Student: I'd like to start with the surface this binder covers. The target is the DUF4489 domain-containing protein from Lacrimispora amygdalina, and the binder is a 64-residue minibinder. Here are both starting sequences.
Target: MSLLSPSHFHYDNELCKQSSVTLKCVSTGTVTIPVGASNTQITIINVPLNISALCNQIIKIEFACNITLIEPQTDSILLIFQINRHCSNMIQNIPVGQRWIFSNISNFVSVGTFSFFVCDSDFNTEECCTYTVDVTPLVTTSGAIISNSILSATAVSNI
Starting binder: MSKQIHYGEITAEELARVLAALVERLIEAIKNGEPADRIARIAKSIESVIEEIEDFLEEEEDDQ

Predicted complex (target, then binder):
Amino acid sequence: MSLLSPSHFHYDNELCKQSSVTLKCVSTGTVTIPVGASNTQITIINVPLNISALCNQIIKIEFACNITLIEPQTDSILLIFQINRHCSNMIQNIPVGQRWIFSNISNFVSVGTFSFFVCDSDFNTEECCTYTVDVTPLVTTSGAIISNSILSATAVSNI
Amino acid sequence: MSKQIHYGEITAEELARVLAALVERLIEAIKNGEPADRIARIAKSIESVIEEIEDFLEEEEDDQ
Repeated sequence: MSLLSPSHFHYDNELCKQSSVTLKCVSTGTVTIPVGASNTQITIINVPLNISALCNQIIKIEFACNITLIEPQTDSILLIFQINRHCSNMIQNIPVGQRWIFSNISNFVSVGTFSFFVCDSDFNTEECCTYTVDVTPLVTTSGAIISNSILSATAVSNI
Repeated sequence: MSKQIHYGEITAEELARVLAALVERLIEAIKNGEPADRIARIAKSIESVIEEIEDFLEEEEDDQ
């Protein structure tokens, strides 16, 4: 019944009484961005998460990988990474957080670790969602190999 | 309205640095007589970066 009218008796088992944590973690193998690759966005990894917790969820999405350059000495790679959310009752992917770049311009570095995280919040639906990491190649005069990708989603409710 | 920098997007400054490096690479490829298809790939990358820079530097424009 009304839980906010009596200001102090029900904070409120049927709403968001206790904190909970759900963690999903996935890993995948290798994606190759060939020399001359198109600017078309591709999904490199995804993690499904059941976010049917009641309210006040904050979700941390973390991604890490290795990026190996195919021709690093004379040519360049610039990759744009975006985390997106797609939930089962929606048609559209929703961008989560800012776009992240990996850029190596005419540099002699053959292997790097690349990682970032974003936070997602403020949605009011009970649903299963999938978080994806999508890559858009912008500069591909070199190619790149994205390997050892791992993606985790940690949902914390009632905080 | 003046220029806007989109919060959470790639910065125009980084894209400009990338563009300058690609132009230098293009000039070098031409001087060295590199294959036409390689020169074309560099030019395509330059075009892609210019388009992204235009998105960052877009100002409110009068209706045309």
What does the binder face?

Tutor: Mostly a sheet of target strands, edged by loops. The strands offer greasy side chains such as target Leu78, Ile101, Ile105, Leu138 and Val139, plus the aromatic rings of Trp100, Phe102 and Phe114. The loops are more polar, with Asn39, Asp75 and Arg99 among them. The binder brings a short strand near its start, then two helices. In the starting model, binder Leu22 on helix 1 rests against target Val139, binder Arg25 forms a salt bridge with target Asp75, and binder Glu52 on helix 2 forms one with target Arg99. Keep in mind that every structure and outcome we discuss is computed, with the effects judged from interface scores and never tested at the bench.

Student: Then take helix 1 first. Does Leu22 to Glu weaken or strengthen binding to the target?

Tutor: It weakens it, by prediction. In the parent, Leu22 lies against target Val139, a greasy partner for a greasy side chain. With Glu22, the model no longer settles on a placement we can trust. The likely reason is that a negative charge is a poor match for Val139. Leu22 stays.

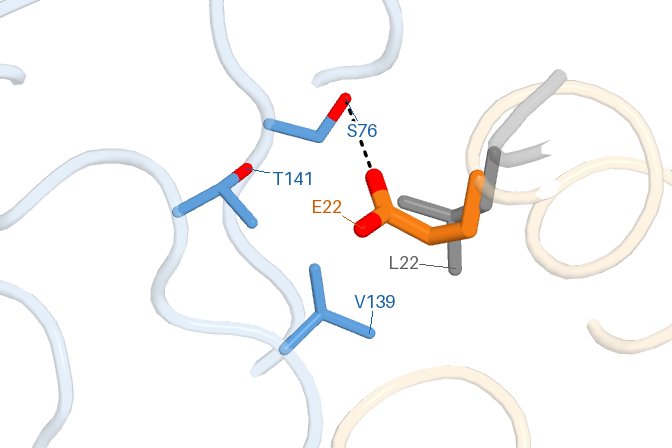
Leu22 to Glu, with the old side chain in gray, the new one in orange and target residues Ser76, Val139 and Thr141 in blue. Each close-up shows one of several predicted models, with close polar atoms joined by dashes; a bond that most other predictions lack is treated as absent in the text.

Student: Staying on helix 1, which direction does binding move with Arg17 to Gln?

Tutor: Downward, the model predicts. Arg17 only grazes target Ser103 in the parent, and the Gln17 version has no dependable placement. The edit removes a positive charge, but so slight a contact doesn't explain the loss. The parent keeps Arg17.

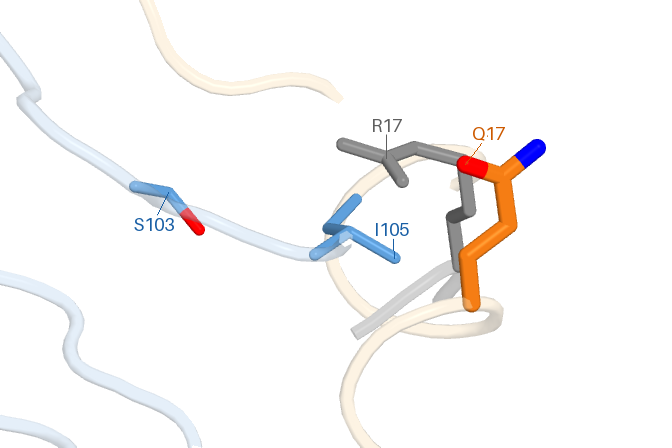
Arg17 to Gln, drawn with target residues Ser103 and Ile105.

Student: Now helix 2. Compare the Val49 to Glu variant with the parent: which binds the target more tightly?

Tutor: The parent, by a large predicted margin. Val49 lightly touches target Leu138 and Val139, and with Glu49 the modelled complex loses any reliable arrangement. Probably a charged side chain sits badly beside two greasy ones. Val49 remains.

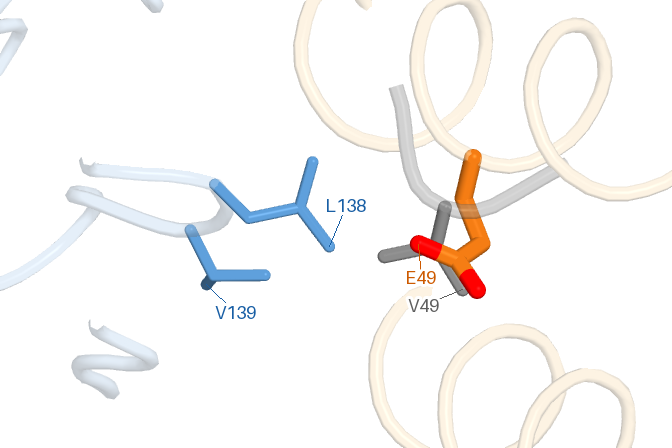
Val49 to Glu, with the variant laid onto the earlier design's pose beside target residues Leu138 and Val139.

Student: Let's move to the binder's strand. Say we engineer His6 to Tyr into the binder. Gain, loss, or no real change in binding?

Tutor: A gain, and a large one in the predictions. His6 has no lasting contact with the target, whereas Tyr6 rests on target Ile101, and its backbone hydrogen-bonds with the backbone of Ser103. Two more backbone hydrogen bonds appear nearby, from binder Gln4 to target Ile105 and from binder Ile10 to target Arg99. A plausible reading is that the larger aromatic side chain gives this strand a greasy foothold on Ile101. Tyr6 is carried forward, so this design is the new parent.

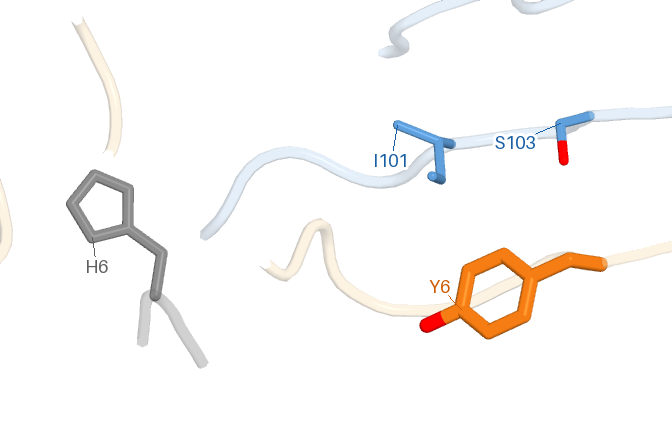
His6 to Tyr, with the old binder laid onto the new pose beside target residues Ile101 and Ser103.

Student: So Tyr6 is in place from here on. Does the binder bind the target better with Arg41 to Tyr, on helix 2?

Tutor: No, worse, according to the prediction. Arg41 lies against target Val35, and Tyr41 keeps that contact while adding Gly36. The losses are elsewhere: binder Ile5 no longer touches target Asn107 and Val109, and binder Arg25 drops its hydrogen bond to the backbone of Thr74. Binder Ala21 does pick up Ile105. Those distant losses may outweigh the local gain, though the contacts don't show why they occur. Arg41 stays in the parent.

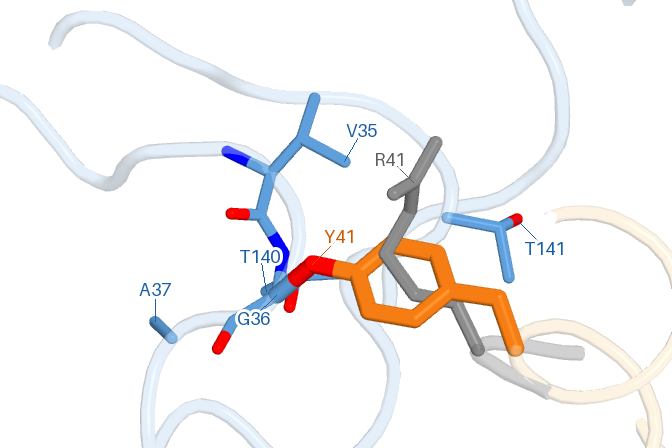
Arg41 to Tyr, drawn with target residues Val35, Gly36, Ala37, Thr140 and Thr141.

Student: Further along helix 2, does Ser48 to Asn weaken or strengthen binding to the target?

Tutor: Neither; it's predicted to hold steady. Ser48 hydrogen-bonds to target Asn39 and lies against Leu138. Asn48 keeps both contacts, and its side chain adds a hydrogen bond to the Leu138 backbone. Meanwhile binder Lys3 loses its touch on target Ser106. Since Asn is also polar, it can plausibly fill the same role as Ser. The parent is unchanged.

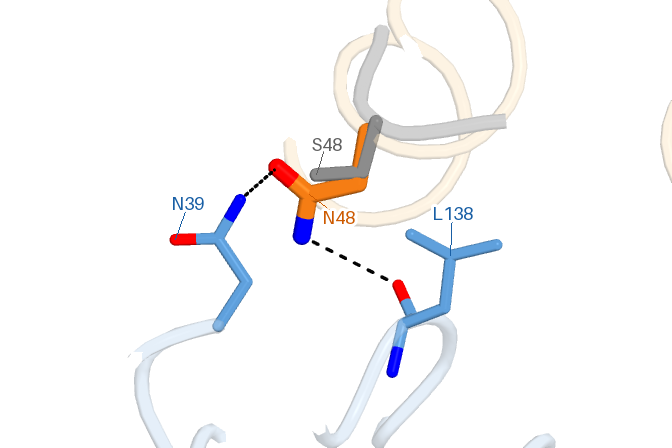
Ser48 to Asn, drawn with target residues Asn39 and Leu138.

Student: And at the same position, which direction does binding move with Ser48 to Ile?

Tutor: Sharply downward, in the model's estimate. The parent's Ser48 has that hydrogen bond to target Asn39 as well as its contact with Leu138. Ile48 yields no trustworthy placement. Its side chain can't hydrogen-bond, which probably leaves polar Asn39 without its partner. That fits with Asn being tolerated here. Ser48 is retained.

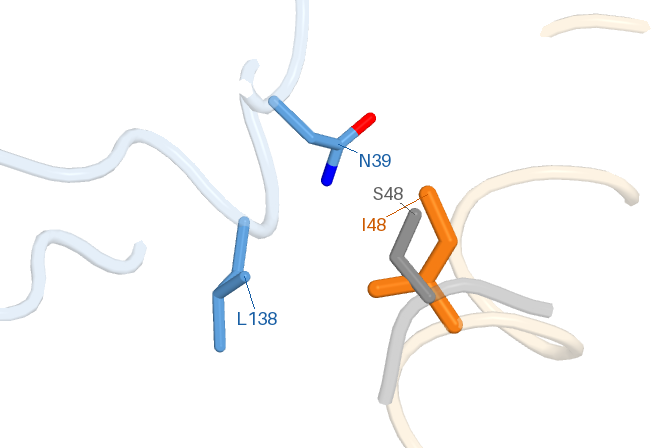
Ser48 to Ile, drawn with target residues Asn39 and Leu138.

Student: Back to the strand. Compare the Ile5 to Met variant with the parent: which binds the target more tightly?

Tutor: Neither; they look equivalent in the predictions. Ile5 touches target Phe102, Asn104, Asn107 and Val109, while Met5 keeps only Phe102 and Val109. Both side chains are greasy, which may be why losing the two Asn contacts costs little. The parent still has Ile5.

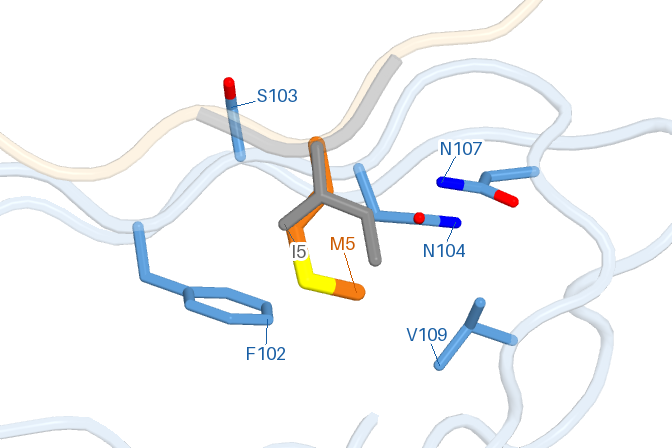
Ile5 to Met, drawn with target residues Phe102, Ser103, Asn104, Asn107 and Val109.

Student: Say we engineer Ser45 to Val into helix 2. Gain, loss, or no real change in binding?

Tutor: A loss, and a large one by prediction. Ser45 rests against target Val139, and its side chain hydrogen-bonds to the backbone of Thr140. The Val45 version has no placement worth relying on. Val might seem a natural neighbor for Val139, but its side chain can't form that hydrogen bond, which is the likeliest reason for the drop. Ser45 stays.

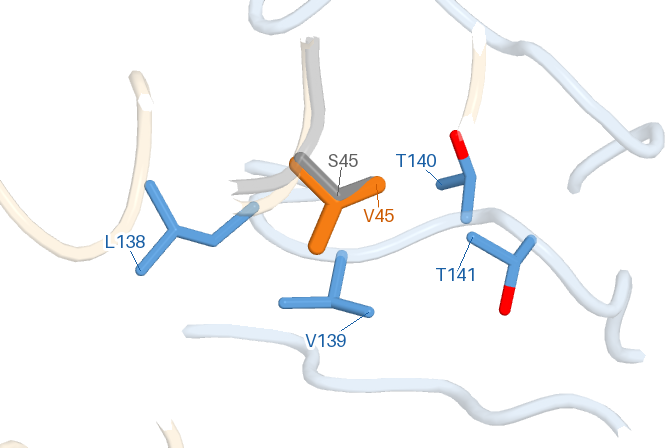
Ser45 to Val, with the variant laid onto the earlier design's pose beside target residues Leu138, Val139, Thr140 and Thr141.

Student: Next to Tyr6 on the strand is Tyr7. Does the binder bind the target better with Tyr7 to Gln?

Tutor: Yes, plainly better in the predictions. Tyr7 lies against target Phe102 and Phe114. Gln7 still touches both rings, and its side chain also hydrogen-bonds to the backbone of Thr113. Binder Ile5 loses its contact with target Asn107. The added hydrogen bond probably accounts for the gain. Gln7 joins Tyr6 in the new parent.

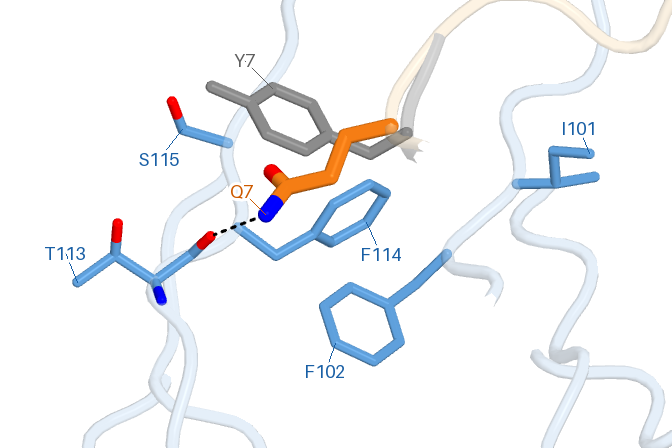
Tyr7 to Gln, drawn with target residues Ile101, Phe102, Thr113, Phe114 and Ser115.

Student: With Gln7 now in the parent, does Gln7 to His weaken or strengthen binding to the target?

Tutor: It weakens it, the model predicts. Yet His7 keeps everything listed for Gln7: Phe102, Phe114 and the hydrogen bond to the Thr113 backbone. The contacts therefore don't explain the drop, and they warn us that the same neighbors don't guarantee the same predicted strength. Gln7 stays.

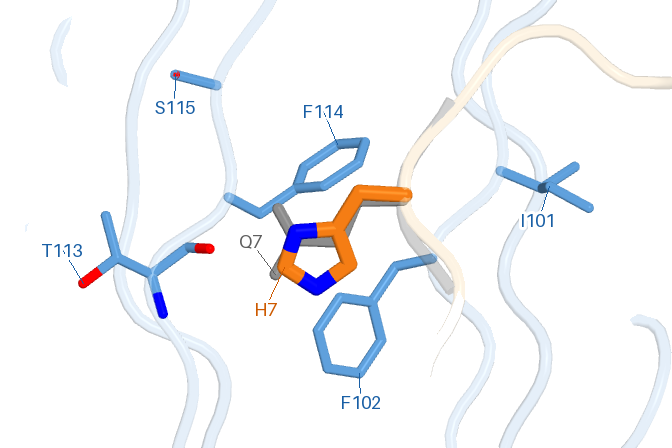
Gln7 to His, drawn with target residues Ile101, Phe102, Thr113, Phe114 and Ser115.

Student: Returning to helix 2, which direction does binding move with Arg41 to Ile?

Tutor: Nowhere; it's expected to stay flat. Arg41 lies against target Val35 and Gly36, and Ile41 keeps both while adding Thr141. Binder Ala21 gains Ile105, and binder Arg38 gains a hydrogen bond to the backbone of Thr141. None of this lifts the prediction. It does suggest that a positive charge isn't essential here, so losing the charge is unlikely to be what hurt the Tyr41 version. The parent keeps Arg41.

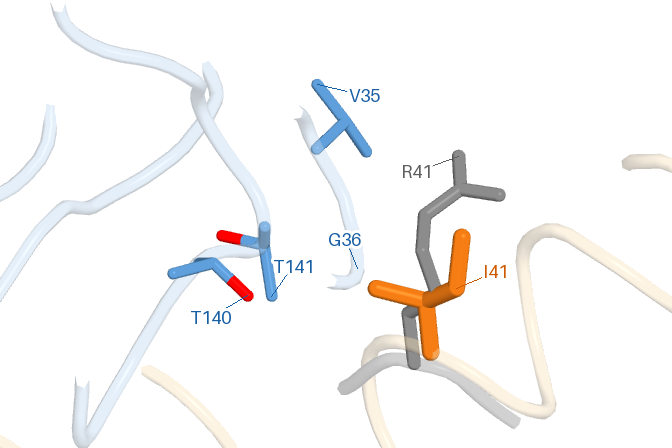
Arg41 to Ile, drawn with target residues Val35, Gly36, Thr140 and Thr141.

Student: Compare the Arg25 to Tyr variant, on helix 1, with the parent: which binds the target more tightly?

Tutor: The parent does, by prediction. Arg25 has a salt bridge with target Asp75, a hydrogen bond to the backbone of Thr74 and contact with Thr74 itself. Tyr25 turns to Ile105 instead, touching it and hydrogen-bonding to its backbone. Binder Ser45 also loses its hydrogen bond to the Thr140 backbone. Tyr has no positive charge to offer Asp75, which is probably a large part of the cost. Arg25 remains.

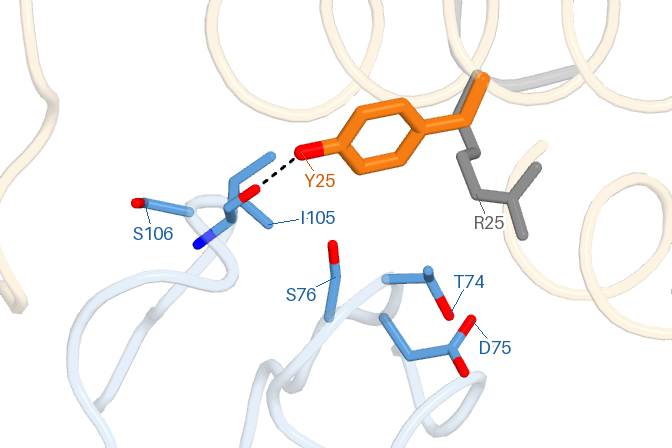
Arg25 to Tyr, drawn with target residues Thr74, Asp75, Ser76, Ile105 and Ser106.

Student: Say we engineer Lys3 to Glu into the loop before the strand. Gain, loss, or no real change in binding?

Tutor: No real change is predicted. Lys3 makes only a fleeting contact with target Ile105, and Glu3 has no lasting one, though binder Ala21 gains contact with Ile105. Reversing the charge probably matters little where the side chain has so little to do with the target. Lys3 stays.

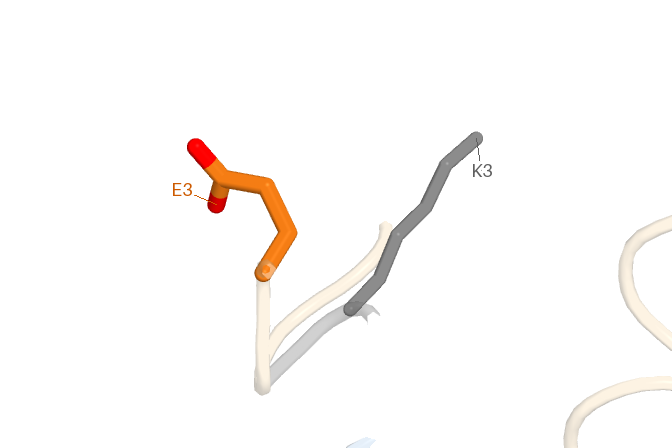
Lys3 to Glu, where no target residue is close enough to be drawn.

Student: At the far end of the strand, does the binder bind the target better with Glu9 to Phe?

Tutor: No, about the same, as modelled. Glu9 lies against target Gln98 and Trp100, and Phe9 meets the same pair. Swapping a charge for an aromatic ring changes neither the neighbors nor the outcome, so this spot seems to tolerate both. The parent keeps Glu9.

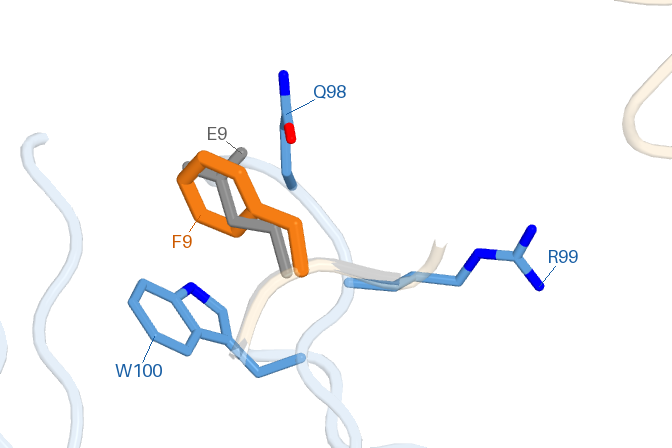
Glu9 to Phe, drawn with target residues Gln98, Arg99 and Trp100.

Student: Back to position 49 on helix 2. Does Val49 to Trp weaken or strengthen binding to the target?

Tutor: It weakens it greatly, the predictions say. Val49 rests against target Leu138, and with Trp49 the complex has no dependable arrangement. Trp is greasy, so polarity can't be the problem this time. Its much larger size probably is. Taken with the Glu49 result, being greasy isn't enough at this position; the side chain likely has to be small too. Val49 stays.

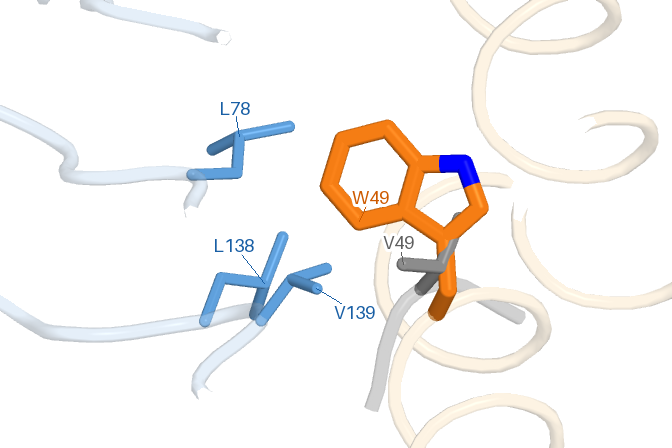
Val49 to Trp, with the variant laid onto the earlier design's pose beside target residues Leu78, Leu138 and Val139.

Student: And on the strand again, which direction does binding move with Ile5 to Thr?

Tutor: Upward, by a plain predicted margin. Ile5 touches target Phe102, Asn104 and Val109. Thr5 keeps Phe102, gives up Val109, and hydrogen-bonds to Asn104. Binder Ala21 also gains contact with Ile105. Thr can offer polar Asn104 a hydrogen bond that neither Ile nor Met can, which is a likely source of the gain. Thr5 is carried forward with Tyr6 and Gln7.

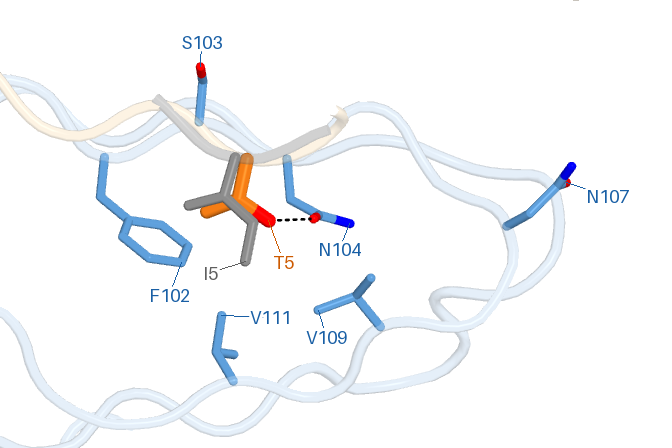
Ile5 to Thr, drawn with target residues Phe102, Ser103, Asn104, Asn107, Val109 and Val111.

Student: So which design ends up as the overall best?

Tutor: This last one, with Thr5, Tyr6 and Gln7 together. It is predicted to bind far better than the starting design, though whether it really binds is unknown.
Final binder: MSKQTYQGEITAEELARVLAALVERLIEAIKNGEPADRIARIAKSIESVIEEIEDFLEEEEDDQ

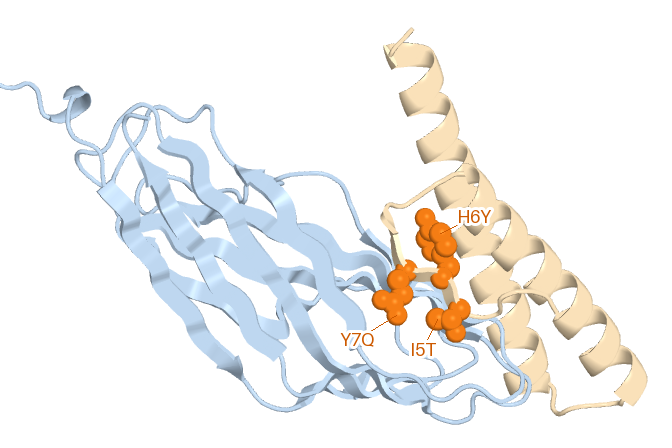
The whole final complex, with the target in pale blue, the binder in pale orange and the side chains that differ from the start as orange spheres.

Student: What, then, does this target want from a binder?

Tutor: Along the strand, the predictions favor backbone pairing with the target's edge, through binder residues Gln4, Tyr6, Gly8 and Ile10. They favor side chains matched to what lies opposite: an aromatic Tyr6 on Ile101, a small polar Thr5 for Asn104, and Gln7, which reaches the Thr113 backbone while touching Phe102 and Phe114. His7 looks worse for reasons the contacts don't reveal.

On helix 1, they favor a greasy Leu22 against Val139, with a charge there best avoided, and a positive Arg25 facing Asp75. Arg17 is also worth keeping, though its role is unclear.

On helix 2, position 45 seems to need a small polar side chain that can hydrogen-bond, and position 48 a polar one, Ser or Asn. Greasy replacements at either look costly, even with Val139 and Leu138 close by. Position 49 favors a small greasy Val, neither charged nor bulky. Position 41 accepts Arg or Ile, but Tyr is disfavored.

Positions 3 and 9 look forgiving in the one edit tried at each. The broad lesson is that greasy contact alone isn't enough on this surface: the predictions also reward polar side chains placed where the target has a hydrogen-bonding partner to offer.